Side-chain chemistry of a minibinder against a Caballeronia ProQ/FinO family protein

The site on this ProQ/FinO family protein from Caballeronia posed a mixed chemical problem. Arginines and lysines lay among aromatic and aliphatic side chains on a mostly helical surface, so a binder had to accommodate charged and nonpolar groups side by side. All structures and outcomes described here were computed, and none was measured experimentally.

Target sequence, possibly a single domain of the protein: MHTIGKLQKRFPLAFPKNPAPKVPLKVGIFEDLMKHAEELKLNEKELRSAIKVWCRGNRYWTCLVQGASRIDLAGEKAGEVSTADAERAVYLETNRLARSAPAPAPKAAEAAE

Starting binder, 79 residues: QNFLENLSEEELKNLKEEVIIEVYFYLKEVGPKPEELSIEAVKESIEEILSDEEEAKYYLSNEELIDEIFDAVEEELSQ

Here is the predicted structure of the unmutated complex.
């Protein structure tokens, strides 16, 4: 059973399914997810891996635009994407496409997308 | 997966910046409170982010790089 699928079922506003675009997540959202770990039948390692996969890729980095609302598990605003974060996301998006890194991209980073 | 062996100095610098930013984003969403950030948290994040063991070992063996990542993350988390 896919961990990301469980997150999307339980928290659809924080982890929208295709074709809905991804949204910026609340800083520290992992601590919030851990409060639901037993309910979801997931351990800490599984949740860390799911967040890594969800947040590592162009589909997530594309949503990190200046001033965008960061969204908590209930779908409510819990912060904003800073100008610095938006610039970092553009840097990753640009260099990731230019570098072509086959090993990490086809397995973990894109499985959720 | 020996892509590190074929990289120029410029390409290695660019990869370093990518790793710094990816670890930074990971720690903002998964990591500890700013006062709980540690060198070991940075190292664990590198291992989680980089699935290629040779790439991960490259960064984990470079203490100056680890310190640079820690400083960048600490600065942002303190904002």
């Amino acid at each position: 059973m896919h961990t990301i699928g469980k997150l999307q079922k339980r928290f659809p506003l924080a982890f929208p399914k295709n074709p809905a675009p991804k949204v910026p997540l609340k800083v520290g959202i992992f601590e919030d997810l851990m409060k639901h770990a037993e309910e979801l039948k997931l351990n800490e390692k599984e949740l860390r891996s799911a967040i890594k996969v969800w947040c590592r890729g162009n589909r997530y980095w594309t949503c990190l635009v200046q001033g965008a609302s960061r969204i908590d598990l209930a779908g409510e605003k819990a912060g904003e994407v800073s100008t610095a974060d938006a610039e970092r996301a553009v840097y990753l998006e640009t260099n990731r496409l230019a570098r072509s890194a086959p090993a990490p991209a086809p397995k973990a980073a894109e499985a959720a997308e | 997966q020996n892509f590190l062996e074929n990289l120029s100095e410029e390409e290695l610098k660019n990869l370093k910046e990518e790793v710094i930013i990816e670890v930074y984003f990971y720690l903002k969403e998964v990591g500890p409170k700013p006062e709980e950030l540690s060198i070991e948290a940075v190292k664990e994040s590198i291992e989680e982010i980089l699935s290629d063991e040779e790439e991960a070992k490259y960064y984990l063996s470079n203490e100056e790089l680890i310190d640079e990542i820690f400083d960048a993350v600490e600065e942002e988390l303190s904002q």

The binder's first helix supplied most of the starting interface. A script chose mutations in the binder, and each trial was compared with the best design so far, called the baseline. Mutations were carried forward only when a variant ranked higher.

Trial 1 made Glu18Asp + Glu29Arg in the first helix. Glu18 had formed a salt bridge with target Arg99, and Glu29 with target Arg70. The variant ranked far lower and could not be placed on the target reliably. Repulsion between the new arginine and target Arg70 was a plausible cause, although the shorter Asp18 may have contributed.

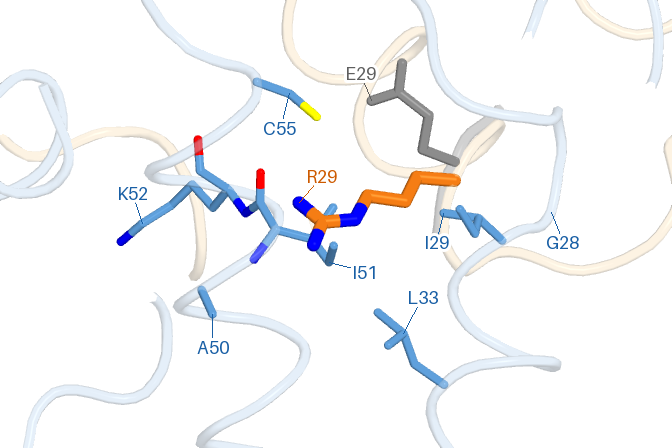
Glu29Arg is overlaid on the earlier pose, with the old side chain gray, the new one orange and target residues, including Ile51 and Cys55, blue. Only one of the repeated predictions is pictured each time, with dashes for its possible hydrogen bonds; the text goes by what most predictions agree on, which may be fewer bonds.

Trial 2 tested Glu76Met in the fourth helix, where the glutamate had paired with target Arg88 while lying near target Asp85. The modelled interface improved, and the mutation was kept. Met76 rested against target Arg88, which gained a hydrogen bond from binder Gln79. Relieving repulsion between the two acids probably helped outweigh the lost salt bridge.

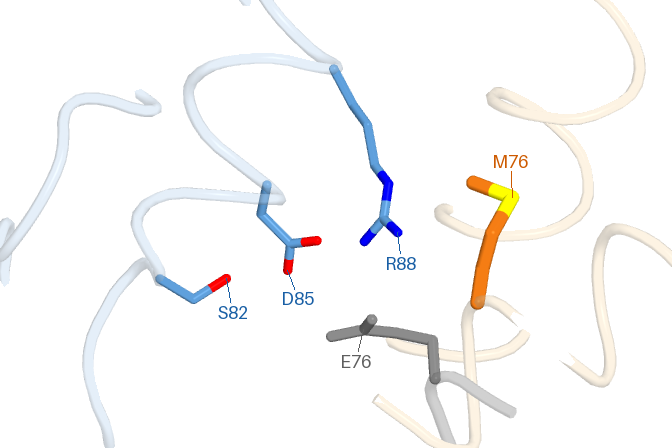
Glu76Met is shown beside target Asp85 and Arg88.

Trial 3 introduced Glu29Leu + Glu68Gln. Glu29 had made polar contacts with target Tyr60 and Arg70, while Glu68, in the fourth helix, had no steady partner. The variant ranked higher and became the baseline. Leu29 nestled against target Leu25, Ile51 and Cys55 and formed backbone hydrogen bonds with target Ile29 and Phe30. Since Gln68 remained unengaged, this nonpolar fit was the likelier cause.

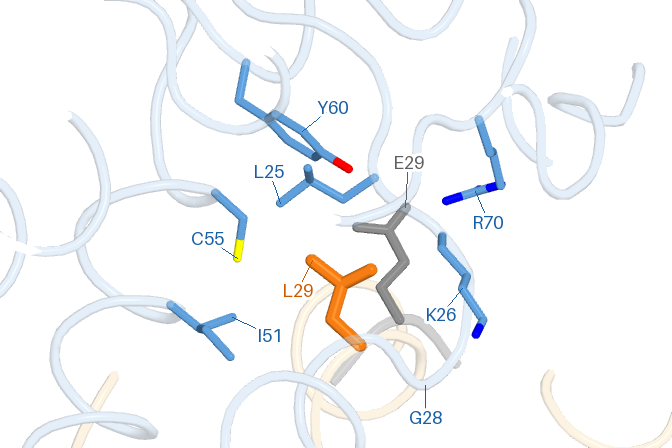
Glu29Leu is shown among target Leu25, Ile51, Cys55 and Arg70.

Trial 4 combined Glu10Lys + Glu18Asp + Val30Gly along the first helix. Glu10 had no lasting contact, Glu18 had touched target Leu92, Asn95 and Arg99, and Val30 had met target Phe30 and Ile51. The modelled interface deteriorated. Asp18 preserved the salt bridge, but Gly30 offered only a backbone hydrogen bond to target Arg48, suggesting that losing the valine's packing was costly.

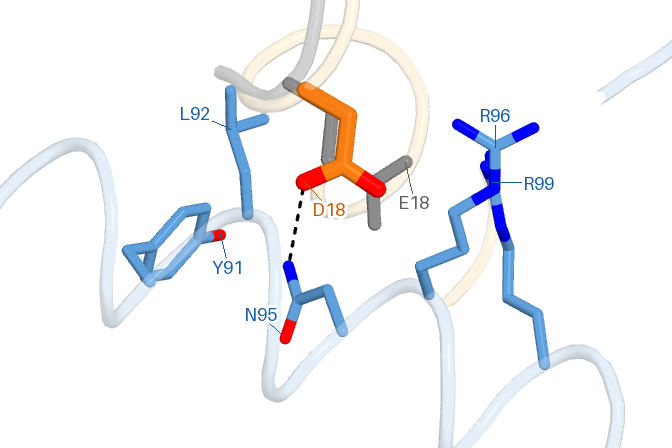
Glu18Asp is shown with target Leu92, Asn95 and Arg99.

In trial 5, Glu55Ile replaced a third-helix residue that had only grazed target Arg99. The ranking was essentially unchanged. Ile55 merely brushed target Ala101, probably too marginal a contact to matter.

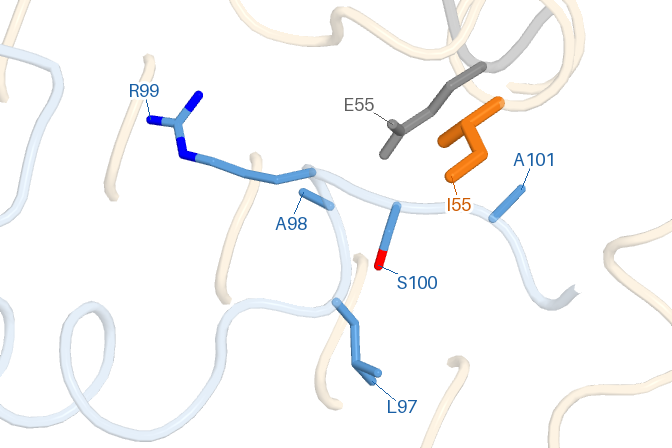
Glu55Ile is shown near target Arg99 and Ala101.

Trial 6 made Tyr26Phe + Ser51Glu. Tyr26, in the first helix, had leaned on target Lys52, and the loop residue Ser51 had no steady partner. This pair ranked higher and was retained. Phe26 spread across target Arg48, Ile51 and Lys52, Glu51 just reached target Arg56, and binder Glu48 gained a salt bridge to target Arg48. Removing the hydroxyl may have let the ring settle against more nonpolar surface.

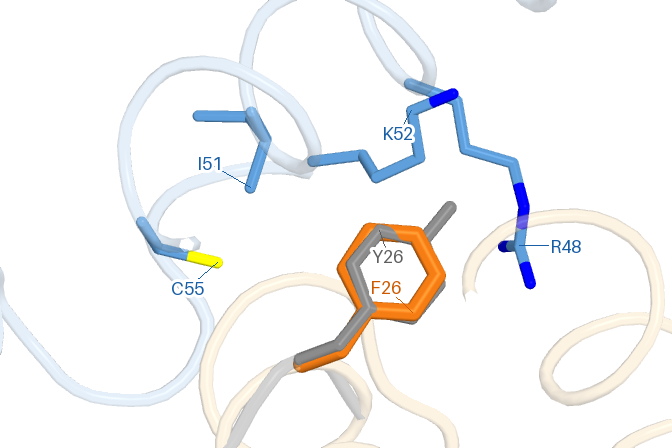
Tyr26Phe is shown with target Arg48, Ile51 and Lys52.

Trial 7 tested Asn14Ser + Val30Met in the first helix. Asn14 had hydrogen-bonded to target Tyr91, and Val30 had contacted target Phe30 and Ile51. The variant ranked about level with the baseline. Those contacts survived, and Ser14 added target Asn95 while Met30 added target Arg48, without evident benefit.

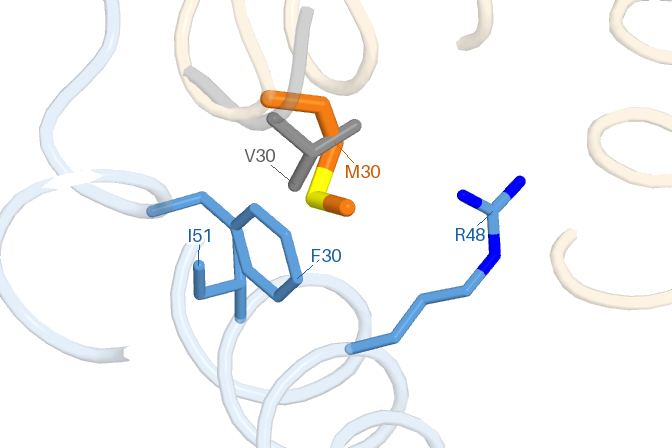
Val30Met is shown with target Phe30, Arg48 and Ile51.

Trial 8 applied Val30Met alone, again replacing the valine beside target Phe30 and Ile51. The ranking held steady. Methionine kept both partners and reached target Arg48, but binder Tyr24 lost its hydrogen bond to target Arg88. Valine apparently already supplied the useful packing.

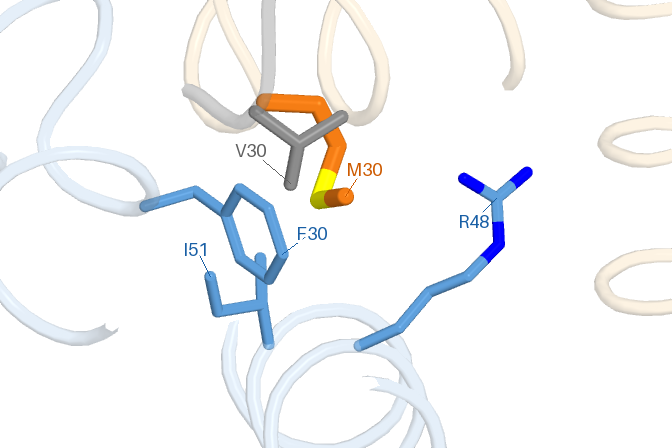
The single Val30Met mutation is shown beside target Phe30, Arg48 and Ile51.

In trial 9, Glu22Met removed a first-helix acid that had bridged to target Arg56 and Arg96 and lain against target Trp61 and Leu92. The modelled interface neither improved nor deteriorated appreciably. Met22 touched target Trp61, Leu92 and Arg96, and binder Glu18 picked up a salt bridge to that arginine, perhaps offsetting the loss.

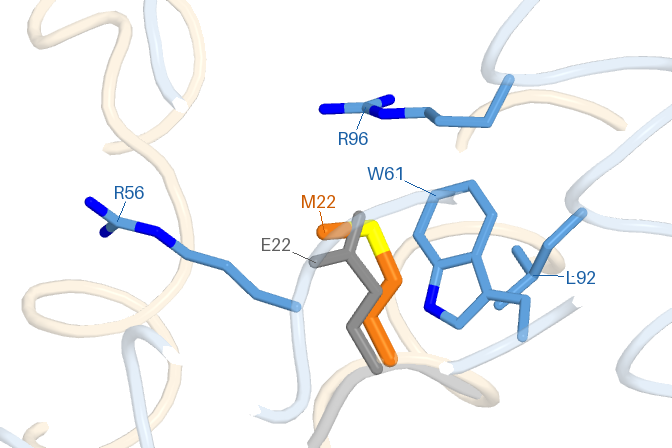
Glu22Met is shown among target Arg56, Trp61, Leu92 and Arg96.

Trial 10 combined Lys13Glu + Glu17Met + Lys28Ala in the first helix. Lys13 had no steady partner, and Glu17 had rested on target Tyr91. Lys28 had touched target Val27 and paired with target Asp85, close to target Arg70. The modelled interface improved, and all three were kept. Glu13 stayed unengaged, Met17 remained on the tyrosine, and Ala28 preserved a backbone hydrogen bond to target Gly28. Removing positive charge near the arginine plausibly helped, although no mutation was isolated.

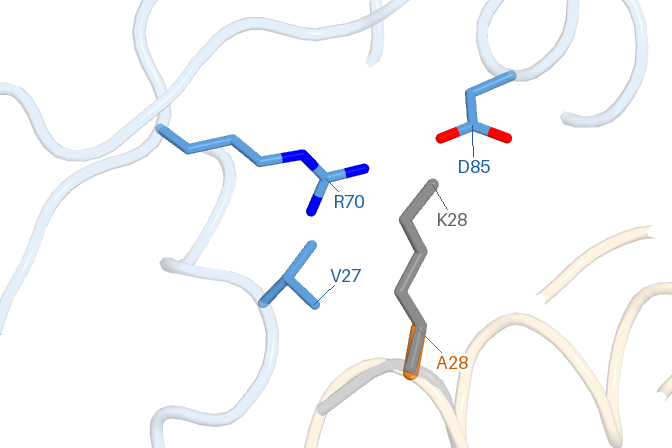
Lys28Ala is shown with target Val27, Arg70 and Asp85.

Trial 11 introduced Phe3Tyr + Asn14Ser + Glu22Met + Ile49Leu. Phe3 lay in a loop outside the interface, Asn14 had bonded to target Tyr91, and both Glu22 and second-helix Ile49 had engaged target Arg56. The combination ranked higher and became the baseline. Ser14 kept the hydrogen bond, Met22 lay against target Leu92 and Arg96, and Leu49 made only glancing contacts. Binder Glu18 gained a salt bridge to target Arg96, and binder Glu51 settled against target Arg56. Since Glu22Met alone and Asn14Ser with Val30Met had changed little, the source of the gain was unclear.

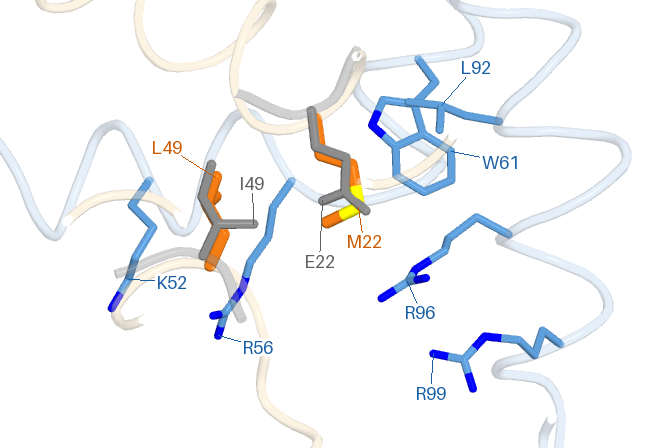
Glu22Met + Ile49Leu are shown with target Lys52, Arg56, Leu92 and Arg96.

Trial 12 made Glu11Asp + Leu49Phe. Glu11, in the first helix, had no regular contact, and Leu49 had skimmed target Lys52 and Arg56. The design ranked lower. Asp11 stayed unengaged, while Phe49 pressed against target Lys52, Cys55 and Arg56. These added contacts did not explain the decline.

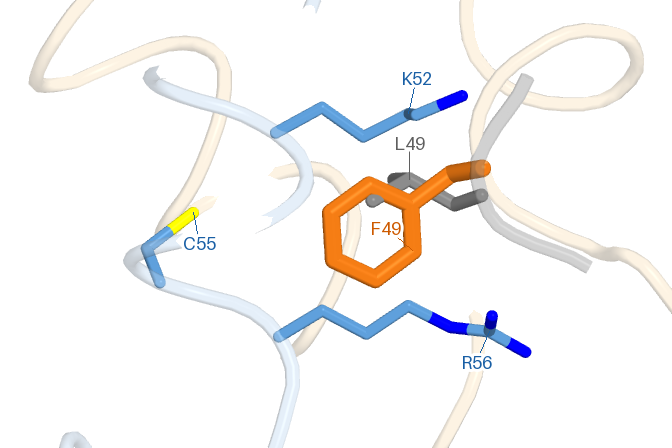
Leu49Phe is shown beside target Lys52, Cys55 and Arg56.

Trial 13 combined Tyr3Arg + Glu13His + Met22Phe + Val30Leu. The first two positions lacked steady partners, Met22 had touched target Leu92 and Arg96, and Val30 had touched target Phe30 and Ile51. The modelled interface deteriorated. Phe22 exchanged target Arg96 for Trp61, and Leu30 exchanged target Ile51 for Arg48. Binder Glu18 and Glu55 also lost their salt bridges to target Arg96. Any of these losses could have been responsible.

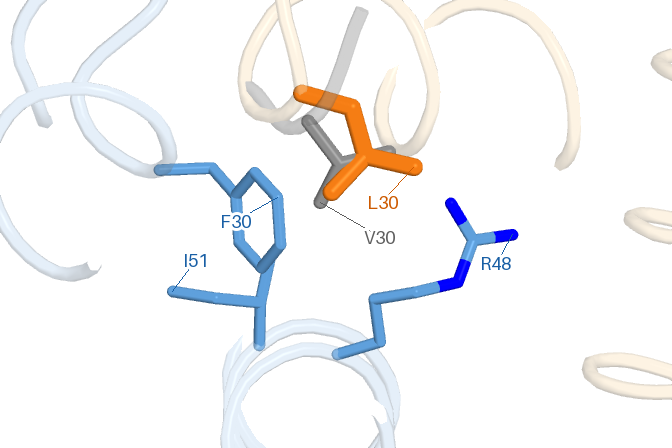
Val30Leu is shown with target Phe30, Arg48 and Ile51.

Trial 14 tested Ser14Lys + Ile21Tyr. Ser14 had bonded to target Tyr91, and first-helix Ile21 had lain across target Arg88, Tyr91 and Leu92. The ranking hardly moved. Lys14 lost the hydrogen bond, while Tyr21 kept the isoleucine's partners, suggesting room for a larger side chain.

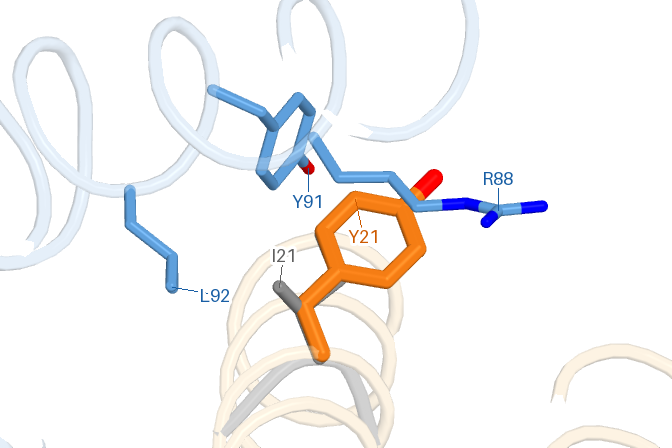
Ile21Tyr is shown with target Arg88, Tyr91 and Leu92.

Trial 15 made Ser14Asn + Met22Leu, replacing the serine bonded to target Tyr91 and the methionine against target Leu92 and Arg96. The result was comparable to the baseline. Both replacements preserved those contacts, and Leu22 added target Trp61, so they appeared to fill the same roles.

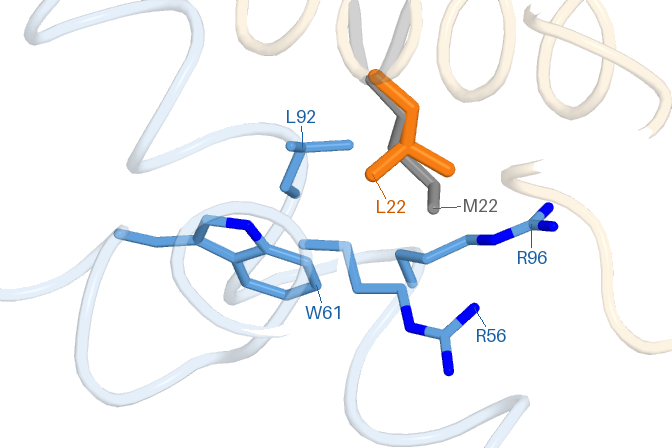
Met22Leu is shown among target Trp61, Leu92 and Arg96.

Trial 16 introduced Tyr3Phe + Phe26Tyr + Leu29Glu. Tyr3 had no steady contact, whereas Phe26 and Leu29 had both covered target Ile51 and Cys55, among other residues. The modelled interface deteriorated sharply. Tyr26 held only target Ile51 and Lys52. Glu29 regained its salt bridge to target Arg70 but lost the leucine's packing and backbone hydrogen bonds. Together with trials 3 and 6, this suggested that the patch preferred nonpolar partners.

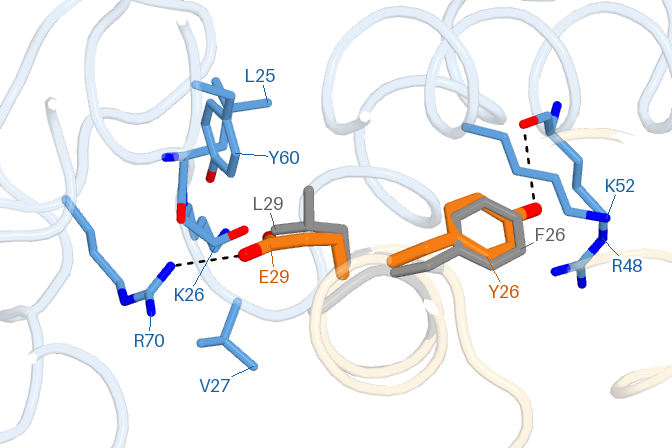
Phe26Tyr + Leu29Glu are shown with target Leu25, Lys52, Tyr60 and Arg70.

The best design came from trial 11. It ranked far higher than the starting binder, and its interface was predicted with confidence.

Final sequence: QNYLENLSEEELESLKMEVIIMVYFFLALVGPKPEELSIEAVKESIEELLEDEEEAKYYLSNEELIDQIFDAVEEMLSQ

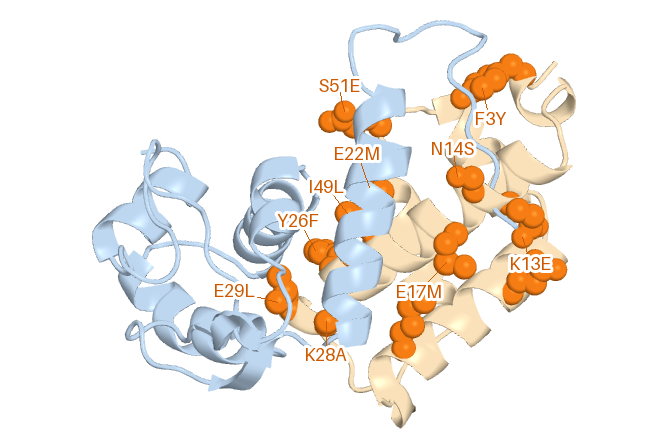
The final complex is shown with the target pale blue, the binder pale orange and side chains that differ from the start as orange spheres.

Overall, the predictions favored a largely nonpolar face on the binder's first helix. Phe26, Leu29 and Val30 covered the patch around target Ile51, while Ile21, Met22 and Phe25 surrounded target Leu92. Methionine was tolerated at binder position 30, tyrosine at 21, and glutamate or leucine at 22. Binder Tyr24 and Phe25 sat within the interface but were never varied.

The predictions also favored uncharged residues where a salt bridge brought a like charge close, as with binder Met76 and probably Ala28. Binder glutamates 18, 48, 51 and 55 paired with target arginines, although Glu55 was replaceable when tested. The clearest thing to avoid was a charge of either sign at binder position 29. Tyrosine at 26, glycine or leucine at 30, aspartate at 18, and phenylalanine at 22 or 49 also appeared in lower-ranked designs. All of these warnings rested on trials with several mutations at once.